User: The target is the catalytic domain of a CTD-like phosphatase from Lymphocystivirus: MLNIFLDLDETLVRSFRKSKLGIDYIQPGIYKKGTIPPHAKNKKHLAVIISQYVWSITDDYVVCHRPYSDVFLNAVNSRYNVGVWTAASAGYAVQIIKNLEFKKLGLFLYEKHCPKDLKKLKNLGYSMNNTYIIDDLEEVEELQPNNCLRIKPFKASSDQTEDYELLKILVKLINLEHQSKNNLTNSEAA

The starting design is a 64-residue minibinder: MKKKIEFSFSFYLLNDDGDEEEVRRVASLFQRGLSSKYRSRYGNNVSLLSVYITGGNVSITFRR

Predicted complex (target, then binder):
């Protein structure tokens, strides 16, 4: 069984400060595509771009959800041990996680656990043979070149509304899962 | 007559610096955030049943 660690910002979500939009108040919740964040006093074109995504609210942010994040999270939660490793604060991360479709979560790592080096988890029983991190940052890939699934950064721009990058990651994970099963079977035979 | 439905959210916190107050703080953040989410989804009859913290394992159970 694979262990996977998910980054949040620019991997699963893209966050914009409410103050950047001049938004004082929005009722908490998850908003469907087509809903323009109300009462934006600034950057109204950005509010329209945000409306092209499912979005949610934290204390300080309007948060665009990456296309297919719900399908992706449902699939990986059913198949793998799923943790989060973010460079963000715990408070921000919790607000993002609760608004996403996590049904359960394994290891939760945040800013105090950085840098995001999977080898630090060896004492917790995580093997580099079946453990991967999904992140948009080159420096994370450099820490574990063979155990990072690098993803194109999600900026929530107007050209990412048909973004398939989470589905591509899912396919890669399924292929890695098959390789892991084949290697285990061959090792046992040897 | 009511039928109780219990549901939980669990996670593990790496507490390698031994800061037990931080573990409780993060658990509290999840408890409050999930309470708000579940009351929005299921109505105000959602109540917190328990928060169990053992080592780094956190389990938050609700009832509706």
């Amino acid at each position: 069984m694979l262990n996977i660690f998910l980054d949040l910002d620019e991997t699963l979500v893209r966050s914009f400060r409410k103050s950047k939009l001049g938004i004082d108040y929005i009722q908490p919740g998850i908003y469907k595509k087509g809903t323009i964040p109300p009462h934006a006093k600034n950057k109204k074109h950005l509010a329209v771009i945000i409306s092209q995504y499912v979005w949610s609210i934290t204390d300080d942010y309007v948060v665009c959800h990456r296309p297919y994040s719900d399908v992706f999270l449902n699939a990986v939660n059913s198949r793998y041990n799923v943790g989060v490793w973010t460079a963000a604060s715990a408070g921000y991360a919790v607000q993002i996680i609760k608004n996403l479709e996590f049904k359960k979560l394994g290891l939760f790592l945040y800013e105090k656990h950085c840098p995001k080096d999977l080898k630090k988890l060896k004492n917790l029983g995580y093997s580099m043979n079946n453990t991967y991190i999904i992140d948009d940052l080159e420096e994370v890939e450099e820490l574990q070149p063979n155990n990072c699934l690098r993803i194109k950064p999600f900026k929530a721009s107007s050209d990412q509304t048909e973004d398939y990058e989470l589905l591509k990651i899912l396919v890669k994970l399924i292929n890695l899962e098959h390789q892991s099963k084949n290697n285990l079977t061959n090792s046992e035979a040897a | 007559m009511k039928k109780k439905i219990e549901f939980s959210f669990s996670f593990y916190l790496l507490n390698d610096d031994g800061d037990e107050e931080e573990v409780r703080r993060v658990a509290s953040l999840f408890q409050r955030g999930l309470s708000s989410k579940y009351r929005s989804r299921y109505g105000n009859n959602v109540s917190l049943l328990s928060v169990y913290i053992t080592g780094g394992n956190v389990s938050i159970t609700f009832r509706r």

Where do they meet?

Expert: The site centers on a target helix bearing Val94, Ile97 and Lys98, and the following loop, Glu101 to Tyr110. The binder's first strand forms backbone hydrogen bonds with that loop, while its first helix lies across both helix and loop. All structures and effects on binding here are computed estimates, not measurements.

User: Each step mutates the best binder so far, the parent. Are tyrosine in place of Phe11 and lysine in place of Glu22, together, deleterious to binding?

Expert: Yes, they are predicted to be deleterious. Tyr11 keeps target Leu105 and adds Phe108, but Lys22 loses the hydrogen bond to target Tyr110, which also parts from binder Val26. That loosening may be the cost, though neither mutation is tested alone.

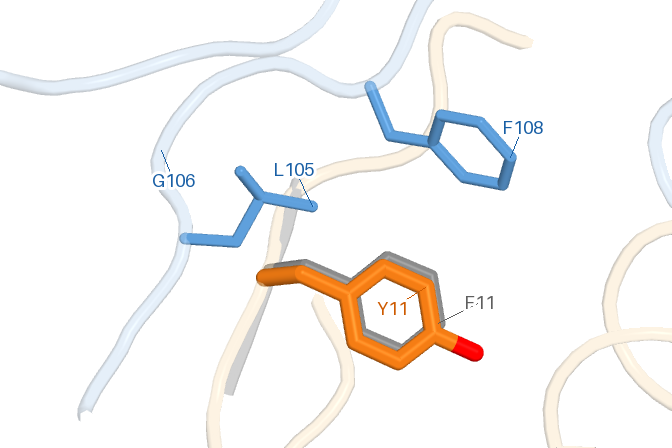
Tyrosine (orange) in place of Phe11 (gray), with target Leu105, Gly106 and Phe108 in blue. The close-ups each come from a single predicted structure, whose polar contacts are dashed; a bond that most other predictions lack is treated as absent in the text.

User: Does aspartate in place of Phe9 render the binder less effective?

Expert: Yes, far less effective in the prediction. Phe9 rests against target Lys103, Lys104 and Leu105, whereas the mutant cannot be placed reliably. Despite the lysines, this patch seems to need a broad nonpolar surface more than a negative charge.

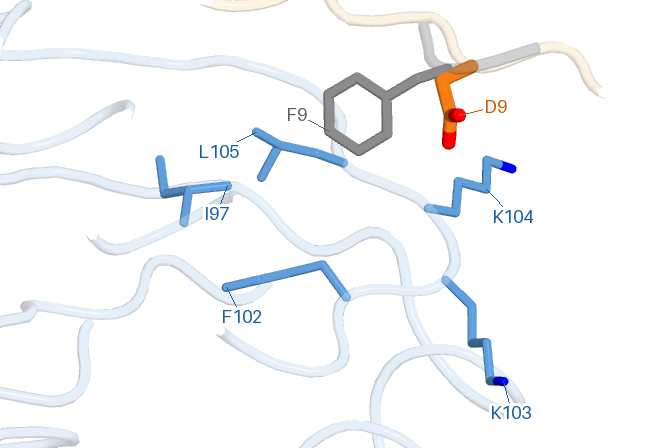
Aspartate in place of Phe9, with target Phe102 through Leu105.

User: Would tyrosine in place of Phe30 leave binding any different from the parent's?

Expert: Yes, it is expected to be much weaker. Phe30 nestles among target Val94, Ile97 and Phe108, and with tyrosine no dependable arrangement emerges. The added hydroxyl probably lacks room or a polar partner there.

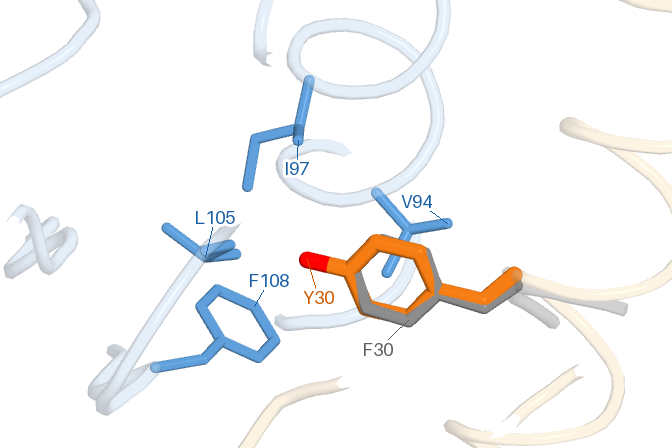
Tyrosine in place of Phe30, with target Val94, Ile97 and Phe108.

User: Is alanine in place of Gly33 deleterious?

Expert: No, it is predicted to be advantageous, and this becomes the parent. Glycine only grazes target Lys98, while alanine's methyl group sits against it. Binder Leu29 also gains target Ala90 and Gly91, although binder Leu14 loses a backbone hydrogen bond to target His113. Alanine plausibly both fills a gap and steadies the helix.

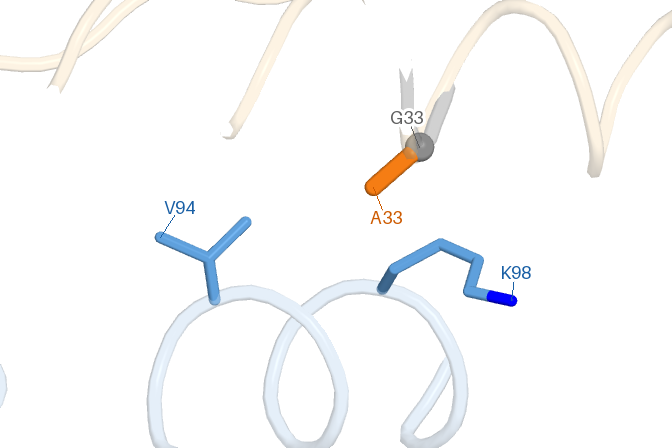
Alanine in place of Gly33, with target Val94 and Lys98.

User: Does glutamate in place of Asp17 make the binder less effective?

Expert: No, it is modelled as about equally effective, and the parent stays. Aspartate's salt bridge to target Lys112 dwindles to a glancing contact, but keeping a negative charge nearby may suffice.

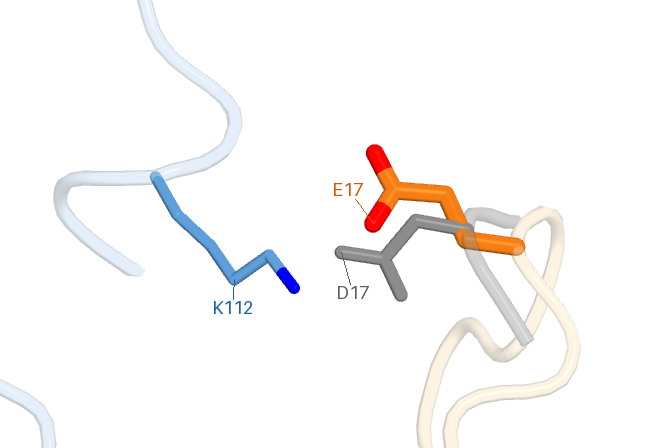
Glutamate in place of Asp17, with target Lys112.

User: Would methionine in place of Phe9, with serine in place of Ala33, change binding?

Expert: Yes, predicted binding is weaker. In this parent Phe9 lies against target Phe102, Lys104 and Leu105, while methionine merely brushes Phe102. Serine retains alanine's contact with target Lys98. The missing ring is a likely cause, but serine could contribute too.

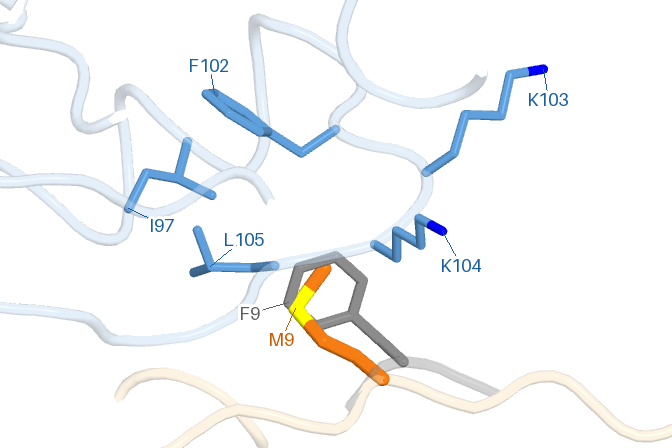
Methionine in place of Phe9, with target Phe102 through Leu105.

User: Is tyrosine in place of Leu34 deleterious?

Expert: No, it is computed to be advantageous and is carried forward. Leucine has no consistent target contact. Tyrosine lies along target Lys98 and hydrogen-bonds to the backbone of Phe102, suggesting that a long ring with a polar tip suits this spot.

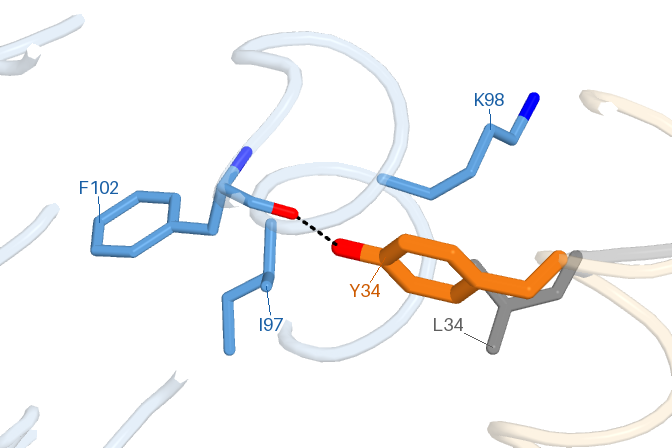
Tyrosine in place of Leu34, with target Ile97, Lys98 and Phe102.

User: Does aspartate in place of Asn45 render the binder less effective?

Expert: No, it is predicted to be about as effective, so Asn45 stays. Neither residue engages the target steadily from this binder loop, which probably explains the indifference.

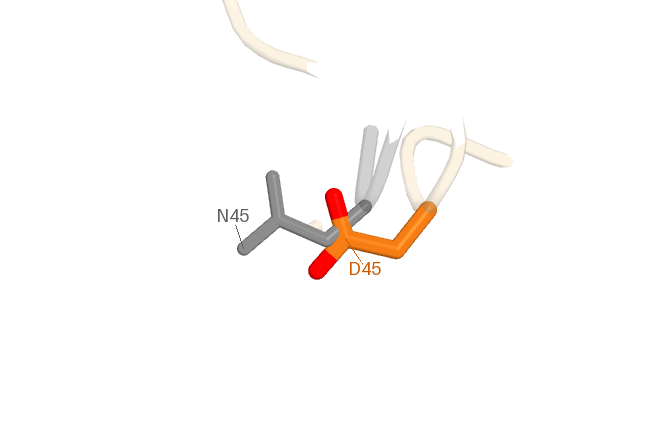
Aspartate in place of Asn45, with no target residue near enough to show.

User: Would valine in place of Tyr34 leave the design binding any differently?

Expert: Yes, far more weakly by prediction. Valine loses both the packing against target Lys98 and the hydrogen bond to Phe102. Binder Phe9 also loses target Phe102, and a new contact between binder Phe30 and target Leu105 does not compensate. Valine is presumably too short, and it generally suits helices poorly.

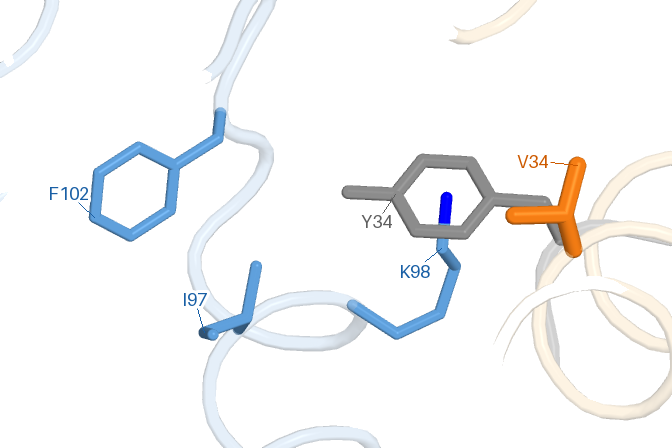
Valine in place of Tyr34, with target Ile97, Lys98 and Phe102.

User: Is glutamate in place of Phe30 deleterious?

Expert: Yes, it is predicted to be severely deleterious. With the ring gone from target Val94, Ile97 and Phe108, the binder has no trustworthy placement. Burying a charge among those hydrophobic side chains is likely costly.

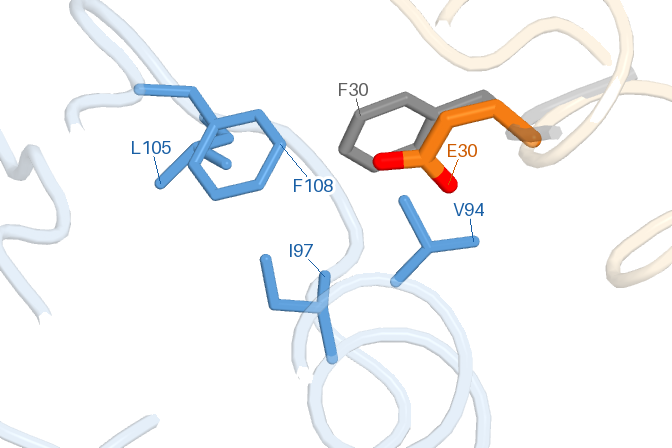
Glutamate in place of Phe30, with target Val94, Ile97 and Phe108.

User: Does histidine in place of Asp17 make the binder less effective?

Expert: Yes, it is modelled as less effective. The salt bridge to target Lys112 disappears, and histidine finds no lasting contact instead. Since glutamate is tolerated, the negative charge seems to be what matters.

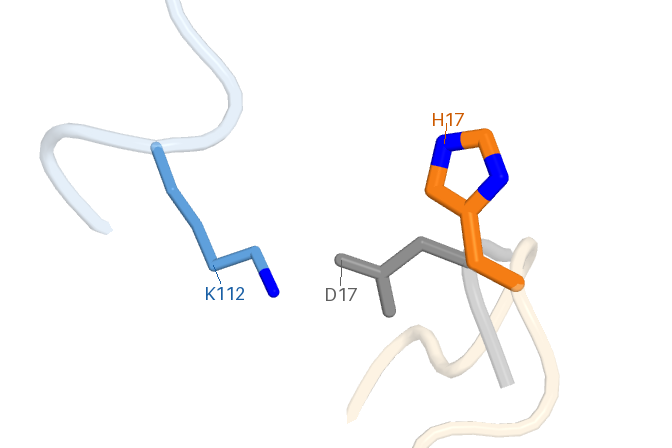
Histidine in place of Asp17, with target Lys112.

User: Would leucine in place of Phe30 alter binding?

Expert: Yes, predicted binding is far weaker. Leucine still meets target Val94 and Phe108 but misses Ile97, and binder Leu29 loses target Gly91. Being hydrophobic is apparently insufficient: taken with tyrosine and glutamate, this points to a pocket fitted to a plain aromatic ring.

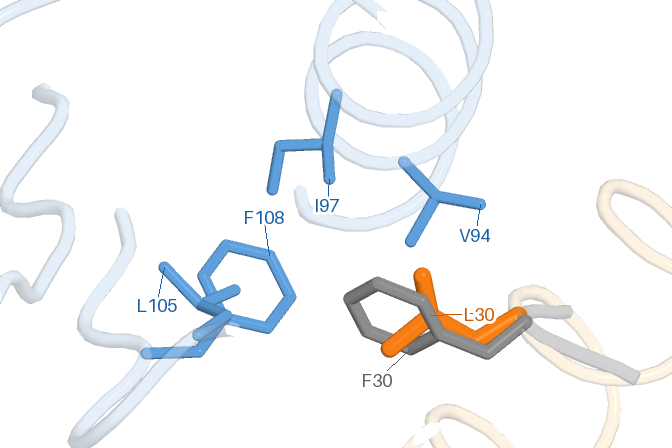
Leucine in place of Phe30, with target Val94, Ile97 and Phe108.

User: Are aspartates in place of both Ala33 and Lys37 deleterious?

Expert: Yes, strongly so in the prediction. Both positions still touch target Lys98, and Asp33 adds target Val94, but position 37 loses target Glu101 and binder Leu29 loses target Gly91. A charge pressed against valine, or two aspartates destabilizing the helix, could be responsible. The mutations' shares cannot be separated.

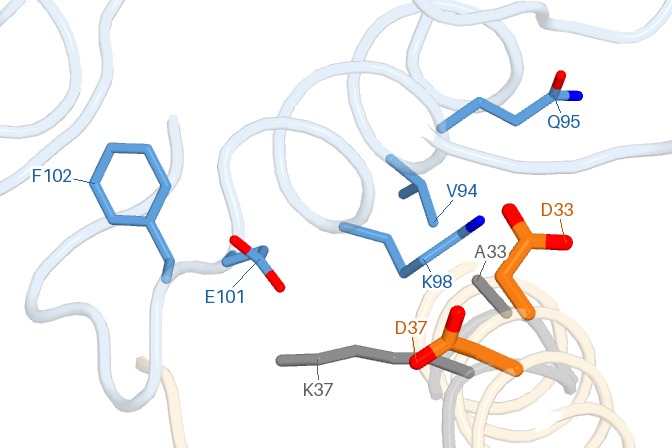
Aspartates in place of Ala33 and Lys37, with target Val94, Lys98 and Glu101.

User: Does phenylalanine in place of Tyr12 render the binder less effective?

Expert: No, it is expected to be about equally effective, and the parent is unchanged. Both residues make backbone hydrogen bonds with target Gly106 and Phe108 and lean on Leu107, with phenylalanine also resting on Gly106. The hydroxyl looks dispensable.

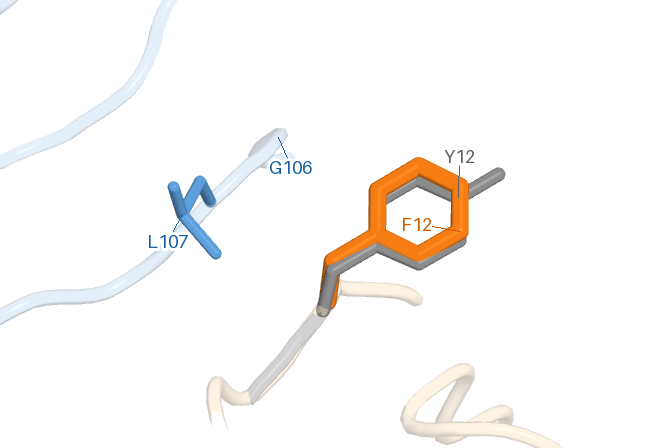
Phenylalanine in place of Tyr12, with target Gly106 and Leu107.

User: Would threonine in place of Ser8, plus arginine in place of Tyr12, leave the design binding any differently?

Expert: Yes, it is predicted to bind more strongly, and both mutations enter the parent. Threonine, like serine, only skims target Lys103. Arginine preserves the backbone bonds to target Gly106 and Phe108 and the contact with Leu107. These contacts do not explain the gain, and neither mutation can take sole credit.

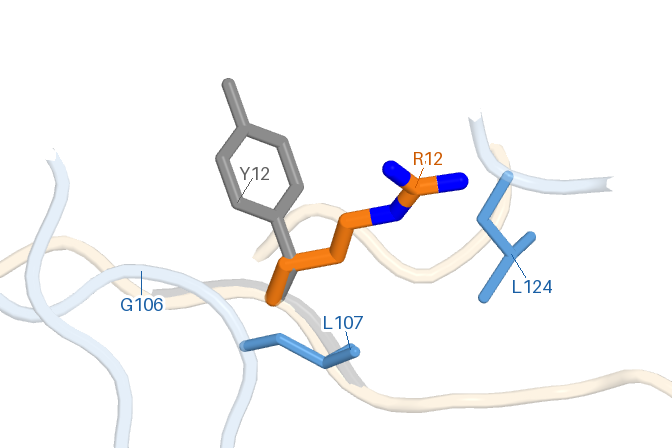
Arginine in place of Tyr12, with target Gly106, Leu107 and Leu124.

User: Is glutamate in place of Lys37 deleterious?

Expert: No, it is computed to be roughly neutral, so Lys37 stays. Both side chains touch target Lys98, but lysine's contact with target Glu101 becomes a meeting of like charges. Binder Arg41 also comes near the similarly charged target Lys103, and binder Phe9 loses target Leu105. The contacts leave unexplained why this costs so little.

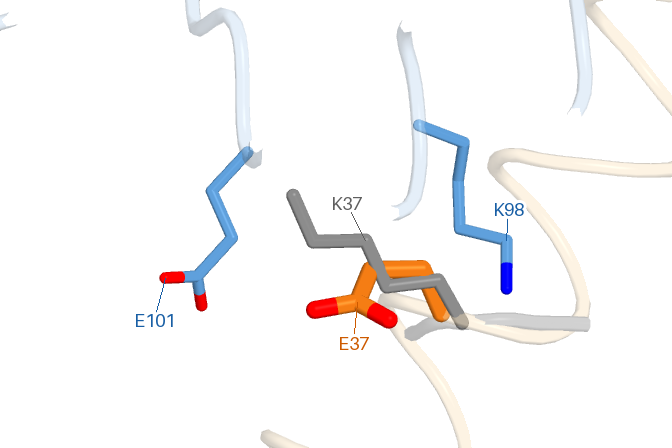
Glutamate in place of Lys37, with target Lys98 and Glu101.

User: Which design is best overall?

Expert: The predictions favor this sequence: MKKKIEFTFSFRLLNDDGDEEEVRRVASLFQRAYSSKYRSRYGNNVSLLSVYITGGNVSITFRR

It carries threonine in place of Ser8, arginine in place of Tyr12, alanine in place of Gly33 and tyrosine in place of Leu34. Its predicted binding is far better than the starting design's, and its confidently modelled interface includes a salt bridge from binder Arg41 to target Glu101.

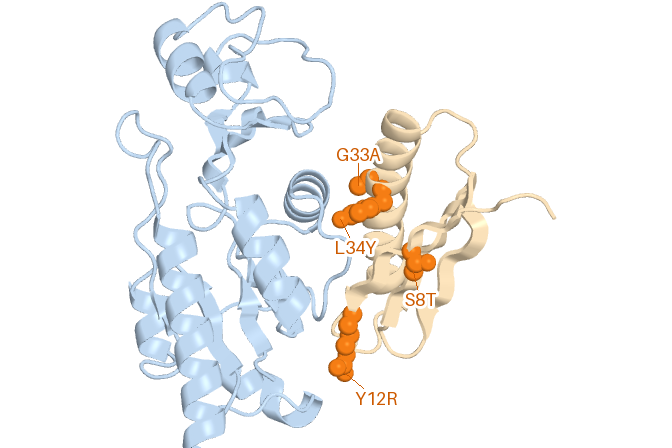
The final complex, with the target pale blue, the binder pale orange and the mutated side chains as orange spheres.

User: What does this target want from a binder?

Expert: The predictions favor a strand whose backbone, at binder positions 10 and 12, pairs with the target loop, alongside three aromatic anchors. Binder Phe30 fills the pocket of target Val94, Ile97 and Phe108. Binder Phe9 covers target Phe102 through Leu105, and binder Tyr34 reaches target Lys98 and the backbone of Phe102.

Around those anchors, they favor a small alanine at binder position 33 and an acidic residue at 17, facing target Lys112. Binder Thr8 and Arg12 are favored as a pair, and the hydrogen bond from binder Glu22 to target Tyr110 may be worth keeping. Position 37 tolerates glutamate, and 45 tolerates aspartate.

They argue against a smaller, hydroxylated or charged side chain at binder position 30, giving up the ring at 9 or 34, losing the negative charge at 17, and placing aspartates at 33 and 37 together.